Client: How does a nanobody grip a site where greasy side chains and open backbone groups lie among charged residues? The target is a Zn-ribbon domain-containing OB-fold protein from Actinomycetes.

Target sequence: MTSVLEHELLRDDILAIEPFRLIGTRCEPAGHVTFPRRDFCPTCHSADVENCDLPLDGTLETFTTVRQAPPGLAVPYMLGFVKLDGPVVLLSRIVGGDRVAPQIGARVHAIPYLLNSSGKELLAFAFELVEEDRNA

Starting nanobody, numbered sequentially along its chain: QVQLVESGGGLVQPRGSLRLSCAASGFTGRITIMSWYRQAPGKEREMVSTIVLYNDSTNYSDSVKGRFTISRDNAKNTVYLHMNSLKPEDTAVYYCNAITTTGVPWGQGTQVTVSS

Predicted complex (target, then binder):
């Protein structure tokens, strides 16, 4: 039986779906955690590293609306820097801005995201704005 | 933990219509993508249609474009496949699939048979 997942992953070295995980690097000497996963620590340059799963919750530090993009990418879309609950800051697409007004400091959560690039659908990740003050 | 239950399959005449439903229950995470797949006897499972729940964009395989429509109930974790102009080659077991933050559950399938 082949895999039941029909969508190709954008990056299978930094992303998993069963279960959903973002994969970074932890260095053994100092415990630095970075993203994306690499074969070395970019902070201390050690090659003594291992894979680690990253937190999926974070805080939106900045965002912008992209209105001009390379051919094959639909616009507009939102990009932002997300400070994960931990030391990692990463750049991601941000979704959910039509339900929750984006603002600096908003809570976000990583989700599987279907990226359409030149008519091909690739499974990636995005961060969705969380209704932190929802009454539910 | 997430369970998907398909319904709405059955026997139908050519050029007929059916509506399949897929209800998600037991969910504690976020469902972000739901899809319909089908598998005819002796063939590999193939994608039929996908809906992206965070923006409602949809996609269809070429074999069903213009005949099938995927939609969802905004108030529920339920997705529908509206199948029109059915052909004998649409005969298959139809499976619902979800991509969630906690896993990739599948339903048990519902049989659709289009008489020749």
């Amino acid at each position: 039986m082949t895999s039941v997942l029909e969508h190709e992953l954008l990056r299978d070295d930094i992303l998993a779906i069963e279960p959903f995980r973002l994969i970074g690097t932890r260095c053994e000497p100092a415990g630095h955690v970075t993203f994306p996963r690499r074969d070395f620590c970019p902070t201390c340059h050690s090659a003594d590293v291992e894979n680690c799963d990253l937190p999926l919750d974070g805080t939106l530090e900045t965002f912008t609306t992209v209105r001009q993009a390379p051919p094959g990418l639909a616009v507009p879309y939102m990009l932002g820097f997300v400070k994960l609950d931990g030391p990692v800051v990463l750049l991601s697409r941000i979704v959910g801005g039509d339900r929750v007004a984006p603002q600096i400091g908003a809570r976000v959560h990583a989700i599987p995201y279907l990226l359409n690039s030149s008519g091909k659908e690739l499974l990636a990740f995005a961060f969705e704005l969380v209704e932190e003050d929802r009454n539910a | 933990q997430v369970q998907l239950v398909e319904s709405g399959g059955g026997l139908v005449q050519p050029r007929g219509s059916l509506r399949l439903s897929c209800a998600a229950s037991g969910f504690t995470g976020r469902i972000t993508i739901m899809s319909w797949y089908r598998q005819a006897p002796g063939k590999e499972r193939e994608m039929v249609s996908t809906i992206v729940l965070y923006n409602d964009s949809t996609n269809y395989s070429d074999s069903v474009k213009g005949r099938f429509t995927i939609s969802r109930d905004n108030a529920k974790n339920t997705v529908y496949l509206h199948m029109n102009s059915l052909k004998p080659e649409d005969t298959a077991v139809y499976y619902c699939n979800a991509i969630t933050t906690t896993g990739v559950p599948w339903g048990q399938g519902t049989q659709v048979t289009v008489s020749s």

Consultant: It has to cover the nonpolar surface while giving buried polar groups a partner. All structures and binding effects here are computed, not measured. Each mutant is compared with the template, the best design so far.

Client: What about threonine 32 to asparagine with isoleucine 33 to leucine, in CDR1?

Consultant: Thr32 rests against target Ile111 and Pro112, hydrogen bonding to the proline's backbone, while Ile33 grazes target Tyr113, Leu114 and Leu123. Predicted binding is much weaker. The mutant has no reliable placement, and neither mutation can be blamed individually.

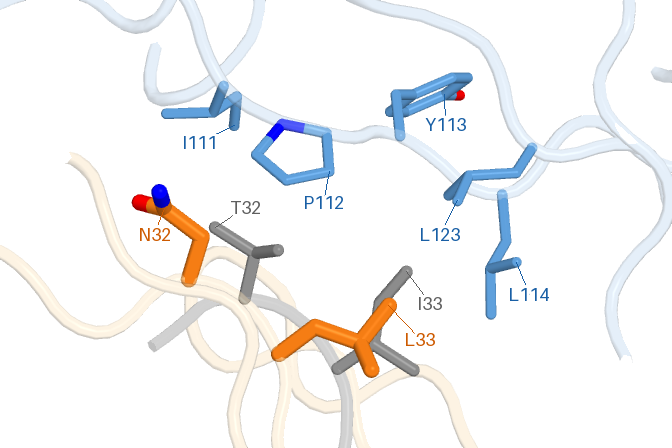
Threonine 32 to asparagine and isoleucine 33 to leucine near target Ile111 and Pro112, with old side chains gray, new ones orange and target residues blue. Here and below, any dashes link polar atoms that lie close in one sampled model; the discussion ignores those that don't recur across predictions.

Client: And glycine 103 to glutamate, in CDR3?

Consultant: Gly103 just brushes target Ile17. The mutation weakens predicted binding and leaves the docking uncertain. There may be little room for a side chain here.

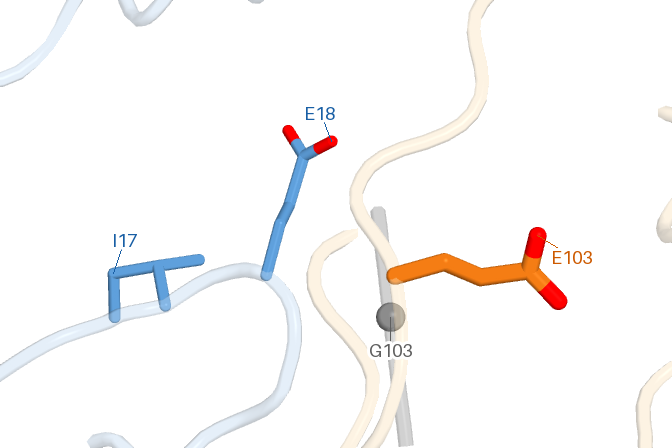
Glycine 103 to glutamate beside target Ile17 and Glu18.

Client: Serine 35 to leucine, with valine 104 to arginine?

Consultant: Ser35 in CDR1 scarcely reaches target His7, and Val104 in CDR3 lies against target Ile17 and Glu18. Predicted binding is weaker, with no dependable structure. Added bulk at either position could be responsible.

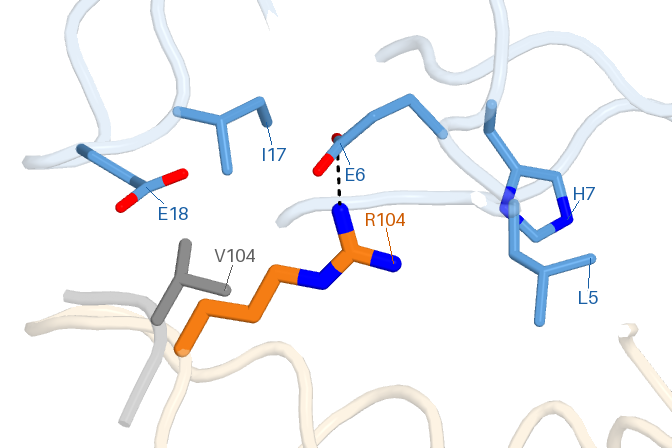
Valine 104 to arginine near target Leu5, Ile17 and Glu18.

Client: What happens with arginine 30 to glycine and tyrosine 54 to phenylalanine?

Consultant: Arg30 in CDR1 forms a salt bridge with target Glu128 but sits near the like charge of target Arg99. Tyr54 in CDR2 covers target Val95, Ile111 and Tyr113 and hydrogen bonds to Leu114's backbone. This pair makes predicted binding much weaker. A charge and a hydroxyl disappear together, and no trustworthy model shows which matters.

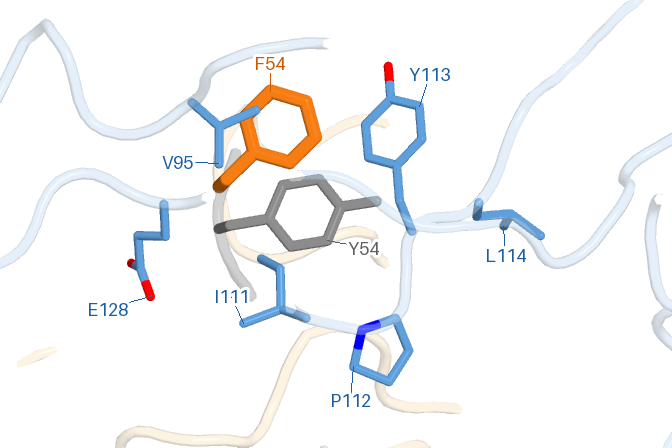
Tyrosine 54 to phenylalanine among target Val95, Ile111 and Tyr113.

Client: And arginine 30 to serine with tyrosine 54 to arginine?

Consultant: The same salt bridge and ring contacts are at stake. Again predicted binding is much weaker, and the placement is unresolved. A long, charged side chain may suit that largely nonpolar patch poorly, though the serine could contribute.

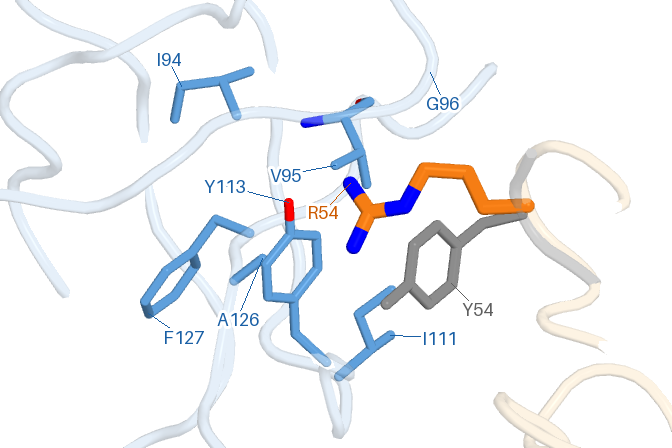
Tyrosine 54 to arginine, laid onto the template's pose, near target Val95, Ile111 and Tyr113.

Client: Tyrosine 54 to arginine with glycine 103 to alanine?

Consultant: Tyr54 covers the patch around target Val95, and Gly103 skims target Ile17. Predicted binding comes out much weaker, without a credible arrangement. Arg54 is common to both mutants and therefore suspect, but neither isolates it.

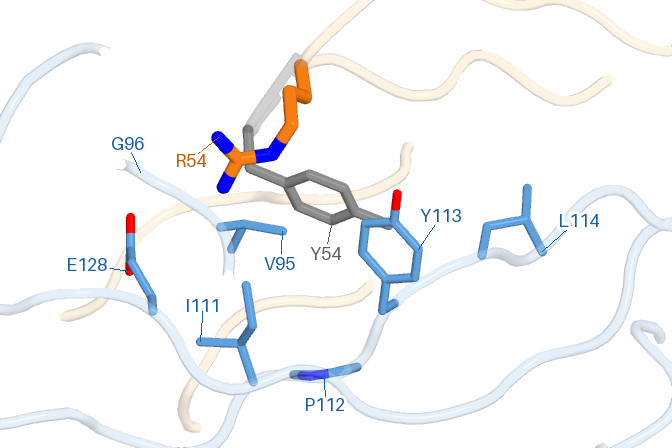
Tyrosine 54 to arginine near target Val95, Tyr113 and Glu128.

Client: How does valine 104 to proline fare?

Consultant: Valine contacts target Ile17 and Glu18. With proline, predicted binding is weaker and the contacts cannot be assigned. Proline restricts the backbone and removes its amide hydrogen, which may spoil the loop's fit.

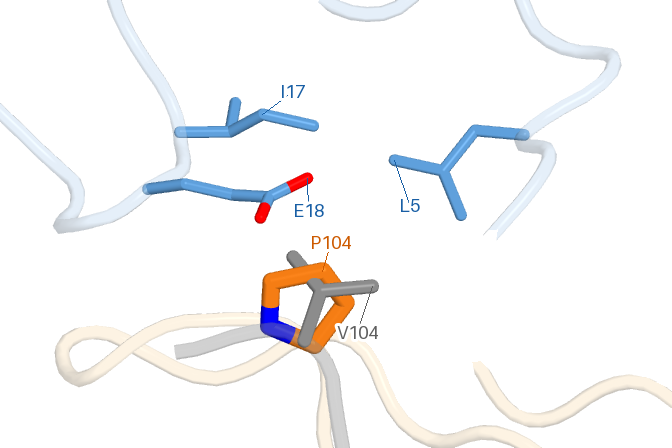
Valine 104 to proline beside target Leu5, Ile17 and Glu18.

Client: Isoleucine 99 to valine, in CDR3?

Consultant: Ile99 sits against target Pro112 and Leu123. Predicted binding is essentially unchanged, so the starting design remains the template. Valine keeps both contacts, suggesting the extra carbon is dispensable. Binder Val104 and Trp106 gain hydrogen bonds to target Ser3 and Val4, while binder Thr32 loses its packing against Pro112.

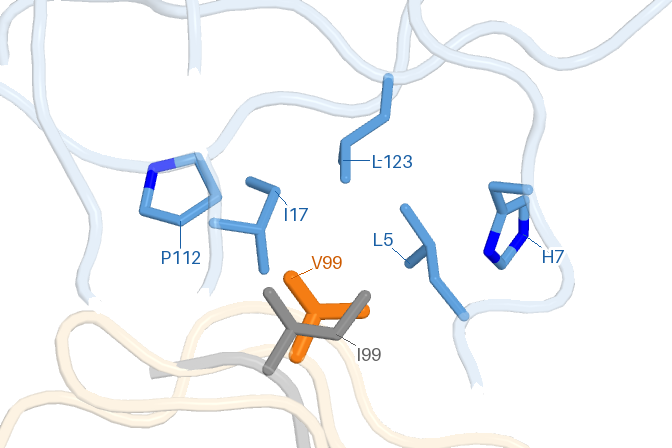
Isoleucine 99 to valine near target Pro112 and Leu123.

Client: What does threonine 32 to serine do?

Consultant: Thr32 touches target Ile111 and Pro112 and bonds to the latter's backbone. Predicted binding is stronger, and this mutant becomes the template. Serine keeps the bond and the proline contact, so a hydroxyl without the neighboring methyl may fit more easily. Elsewhere, binder Trp106 gains a hydrogen bond to target Val4's backbone, and binder Arg30 no longer sits close to target Arg99.

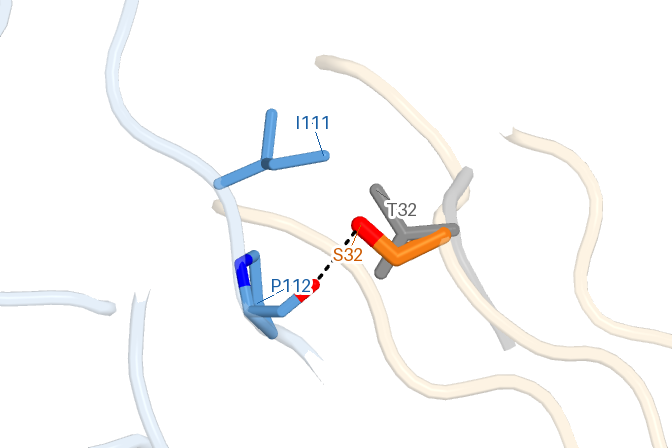
Threonine 32 to serine beside target Ile111 and Pro112.

Client: Threonine 101 to asparagine, in CDR3?

Consultant: In this template, Thr101 nestles against target Phe20 and Ile111 and shares a backbone-to-backbone hydrogen bond with Phe20. Predicted binding becomes much weaker, with no reliable docking. Asparagine is more polar and lacks threonine's methyl, so it probably fits those hydrophobic neighbors poorly.

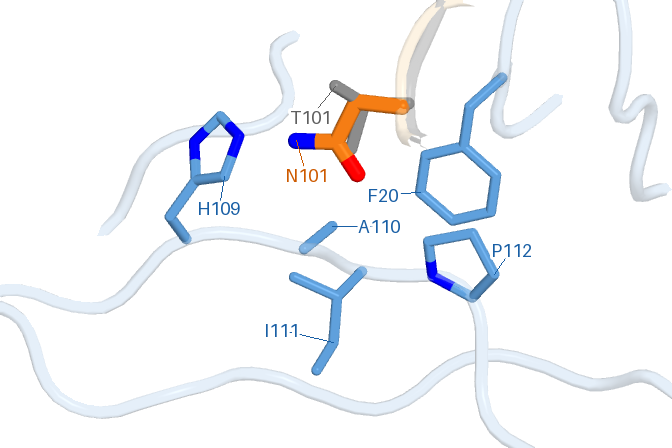
Threonine 101 to asparagine near target Phe20 and Ile111.

Client: And valine 52 to asparagine, in CDR2?

Consultant: Val52 makes only glancing contact with target Leu114. The mutation gives stronger predicted binding and joins Ser32 in the template. Asn52 lies against target Tyr113 and hydrogen bonds to Leu114's backbone, a likely benefit that valine's side chain cannot offer. Binder Tyr54 gives up its own bond there, binder Ile33 replaces Ser32 in packing against target Pro112, and binder Arg30 switches its salt bridge from target Glu128 to Asp98, approaching Arg99 again.

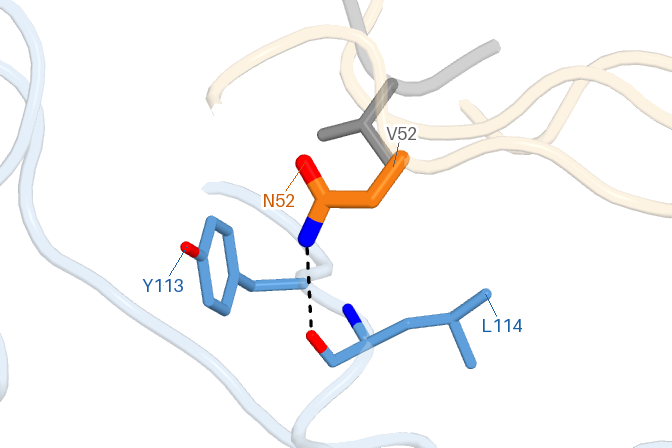
Valine 52 to asparagine beside target Tyr113 and Leu114.

Client: What about valine 104 to methionine?

Consultant: Val104 now rests on target Leu5 and Glu18. Predicted binding is much weaker. Methionine keeps those contacts and adds target Val4, but binder Tyr37 and Met47 lose hydrogen bonds to target Glu6, and binder Ile33 loses its packing on target Pro112. The longer side chain may shift the wider interface. Along with the proline and arginine mutants, this suggests valine's compact shape matters.

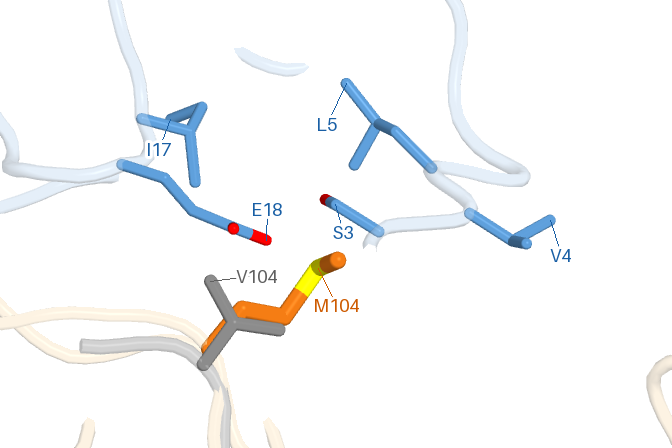
Valine 104 to methionine among target Val4, Leu5 and Glu18.

Client: Threonine 100 to glycine, in CDR3?

Consultant: Thr100 only grazes target Phe20 and Pro112. Here predicted binding is weaker, so the template stands. Glycine grazes the same residues, but binder Thr101 stops packing against Phe20, perhaps because the loop is looser. Binder Arg30 trades target Asp98 for Glu128.

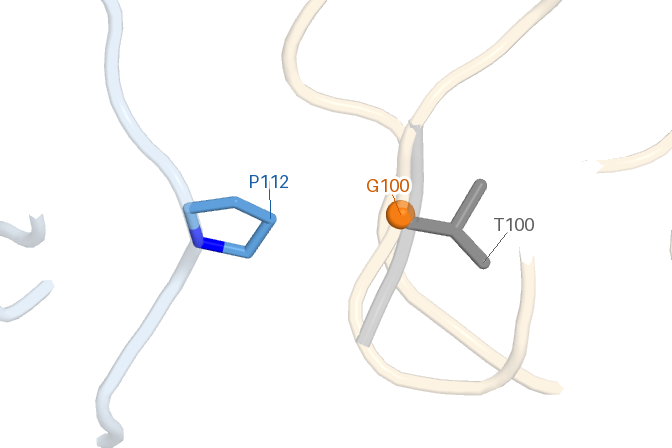
Threonine 100 to glycine beside target Pro112.

Client: And tyrosine 54 to alanine together with threonine 100 to glycine?

Consultant: Tyr54 now covers target Val95, Ile111, Tyr113 and Glu128, hydrogen bonding to the glutamate, while Thr100 skims target Phe20 and Pro112. Predicted binding is stronger, and both mutations enter the template.

Ala54 still touches Val95 and Glu128, and its backbone bonds to target Arg99. Gly100 remains peripheral. Binder Arg30 and Ser32 now reach target Ile111, with Arg30 bridging to Glu128 instead of Asp98, although binder Tyr37 and Met47 lose their bonds to target Glu6. Since Gly100 alone is unfavorable, alanine appears responsible for the gain in this pairing. Removing the ring may let neighbors settle closer, which bulky phenylalanine or arginine would not allow.

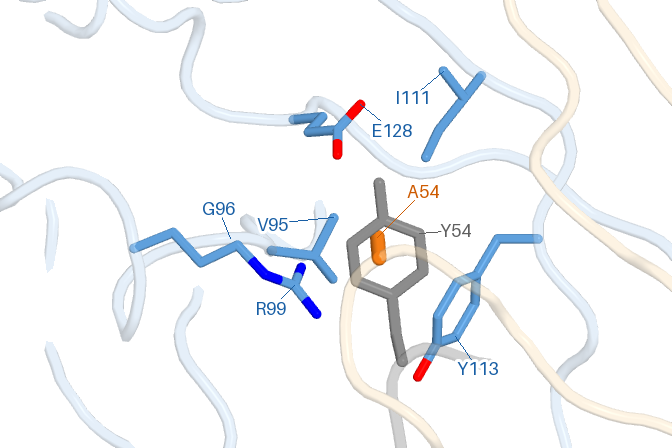
Tyrosine 54 to alanine among target Val95, Arg99, Ile111 and Glu128.

Client: How about arginine 30 to aspartate?

Consultant: Arg30 leans on target Ile111 and pairs with target Glu128. Predicted binding stays about the same, and the template keeps arginine. Aspartate makes no lasting target contact, so the contacts do not explain the result; the salt bridge may simply contribute little.

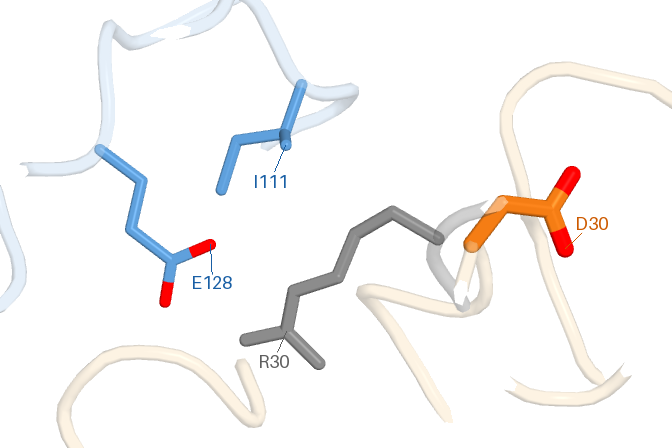
Arginine 30 to aspartate near target Ile111 and Glu128.

Client: Which design is best overall?

Consultant: The one combining threonine 32 to serine, valine 52 to asparagine, tyrosine 54 to alanine and threonine 100 to glycine. Its predicted binding is much stronger than the starting nanobody's, and its interface is modelled with confidence.

Final sequence: QVQLVESGGGLVQPRGSLRLSCAASGFTGRISIMSWYRQAPGKEREMVSTINLANDSTNYSDSVKGRFTISRDNAKNTVYLHMNSLKPEDTAVYYCNAIGTTGVPWGQGTQVTVSS

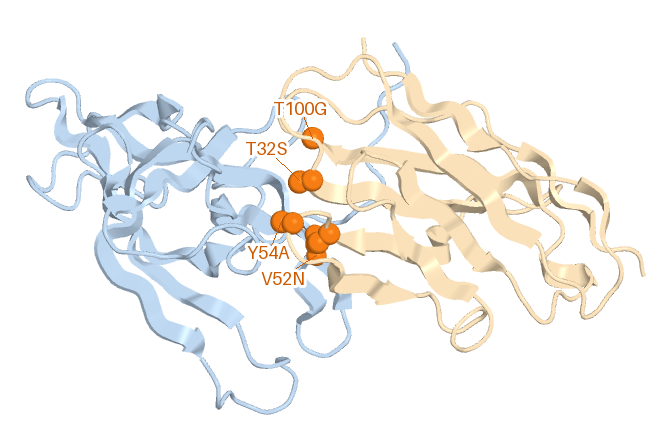
The final complex, with the target pale blue, the binder pale orange and side chains that differ from the start as orange spheres.

Client: So what does this target want from a binder?

Consultant: The predictions favor small polar side chains that hydrogen bond to the backbone of the target strand running from Ile111 to Leu114: serine at binder position 32 and asparagine at 52. Nonpolar packing surrounds them, from binder Ile33 and from isoleucine or valine at 99. In CDR3, they favor Thr101 against target Phe20, glycine over glutamate at 103, and a compact valine at 104. Framework Tyr37, Arg45 and Trp106 hold the target loop around Glu6 in the model, though no mutant tests them.

At binder position 54, alanine is favored alongside Gly100, while the charge at 30 seems to matter little. The predictions argue against asparagine at 101, proline or methionine at 104, glycine at 100 while Tyr54 remains and, less certainly, arginine at 54.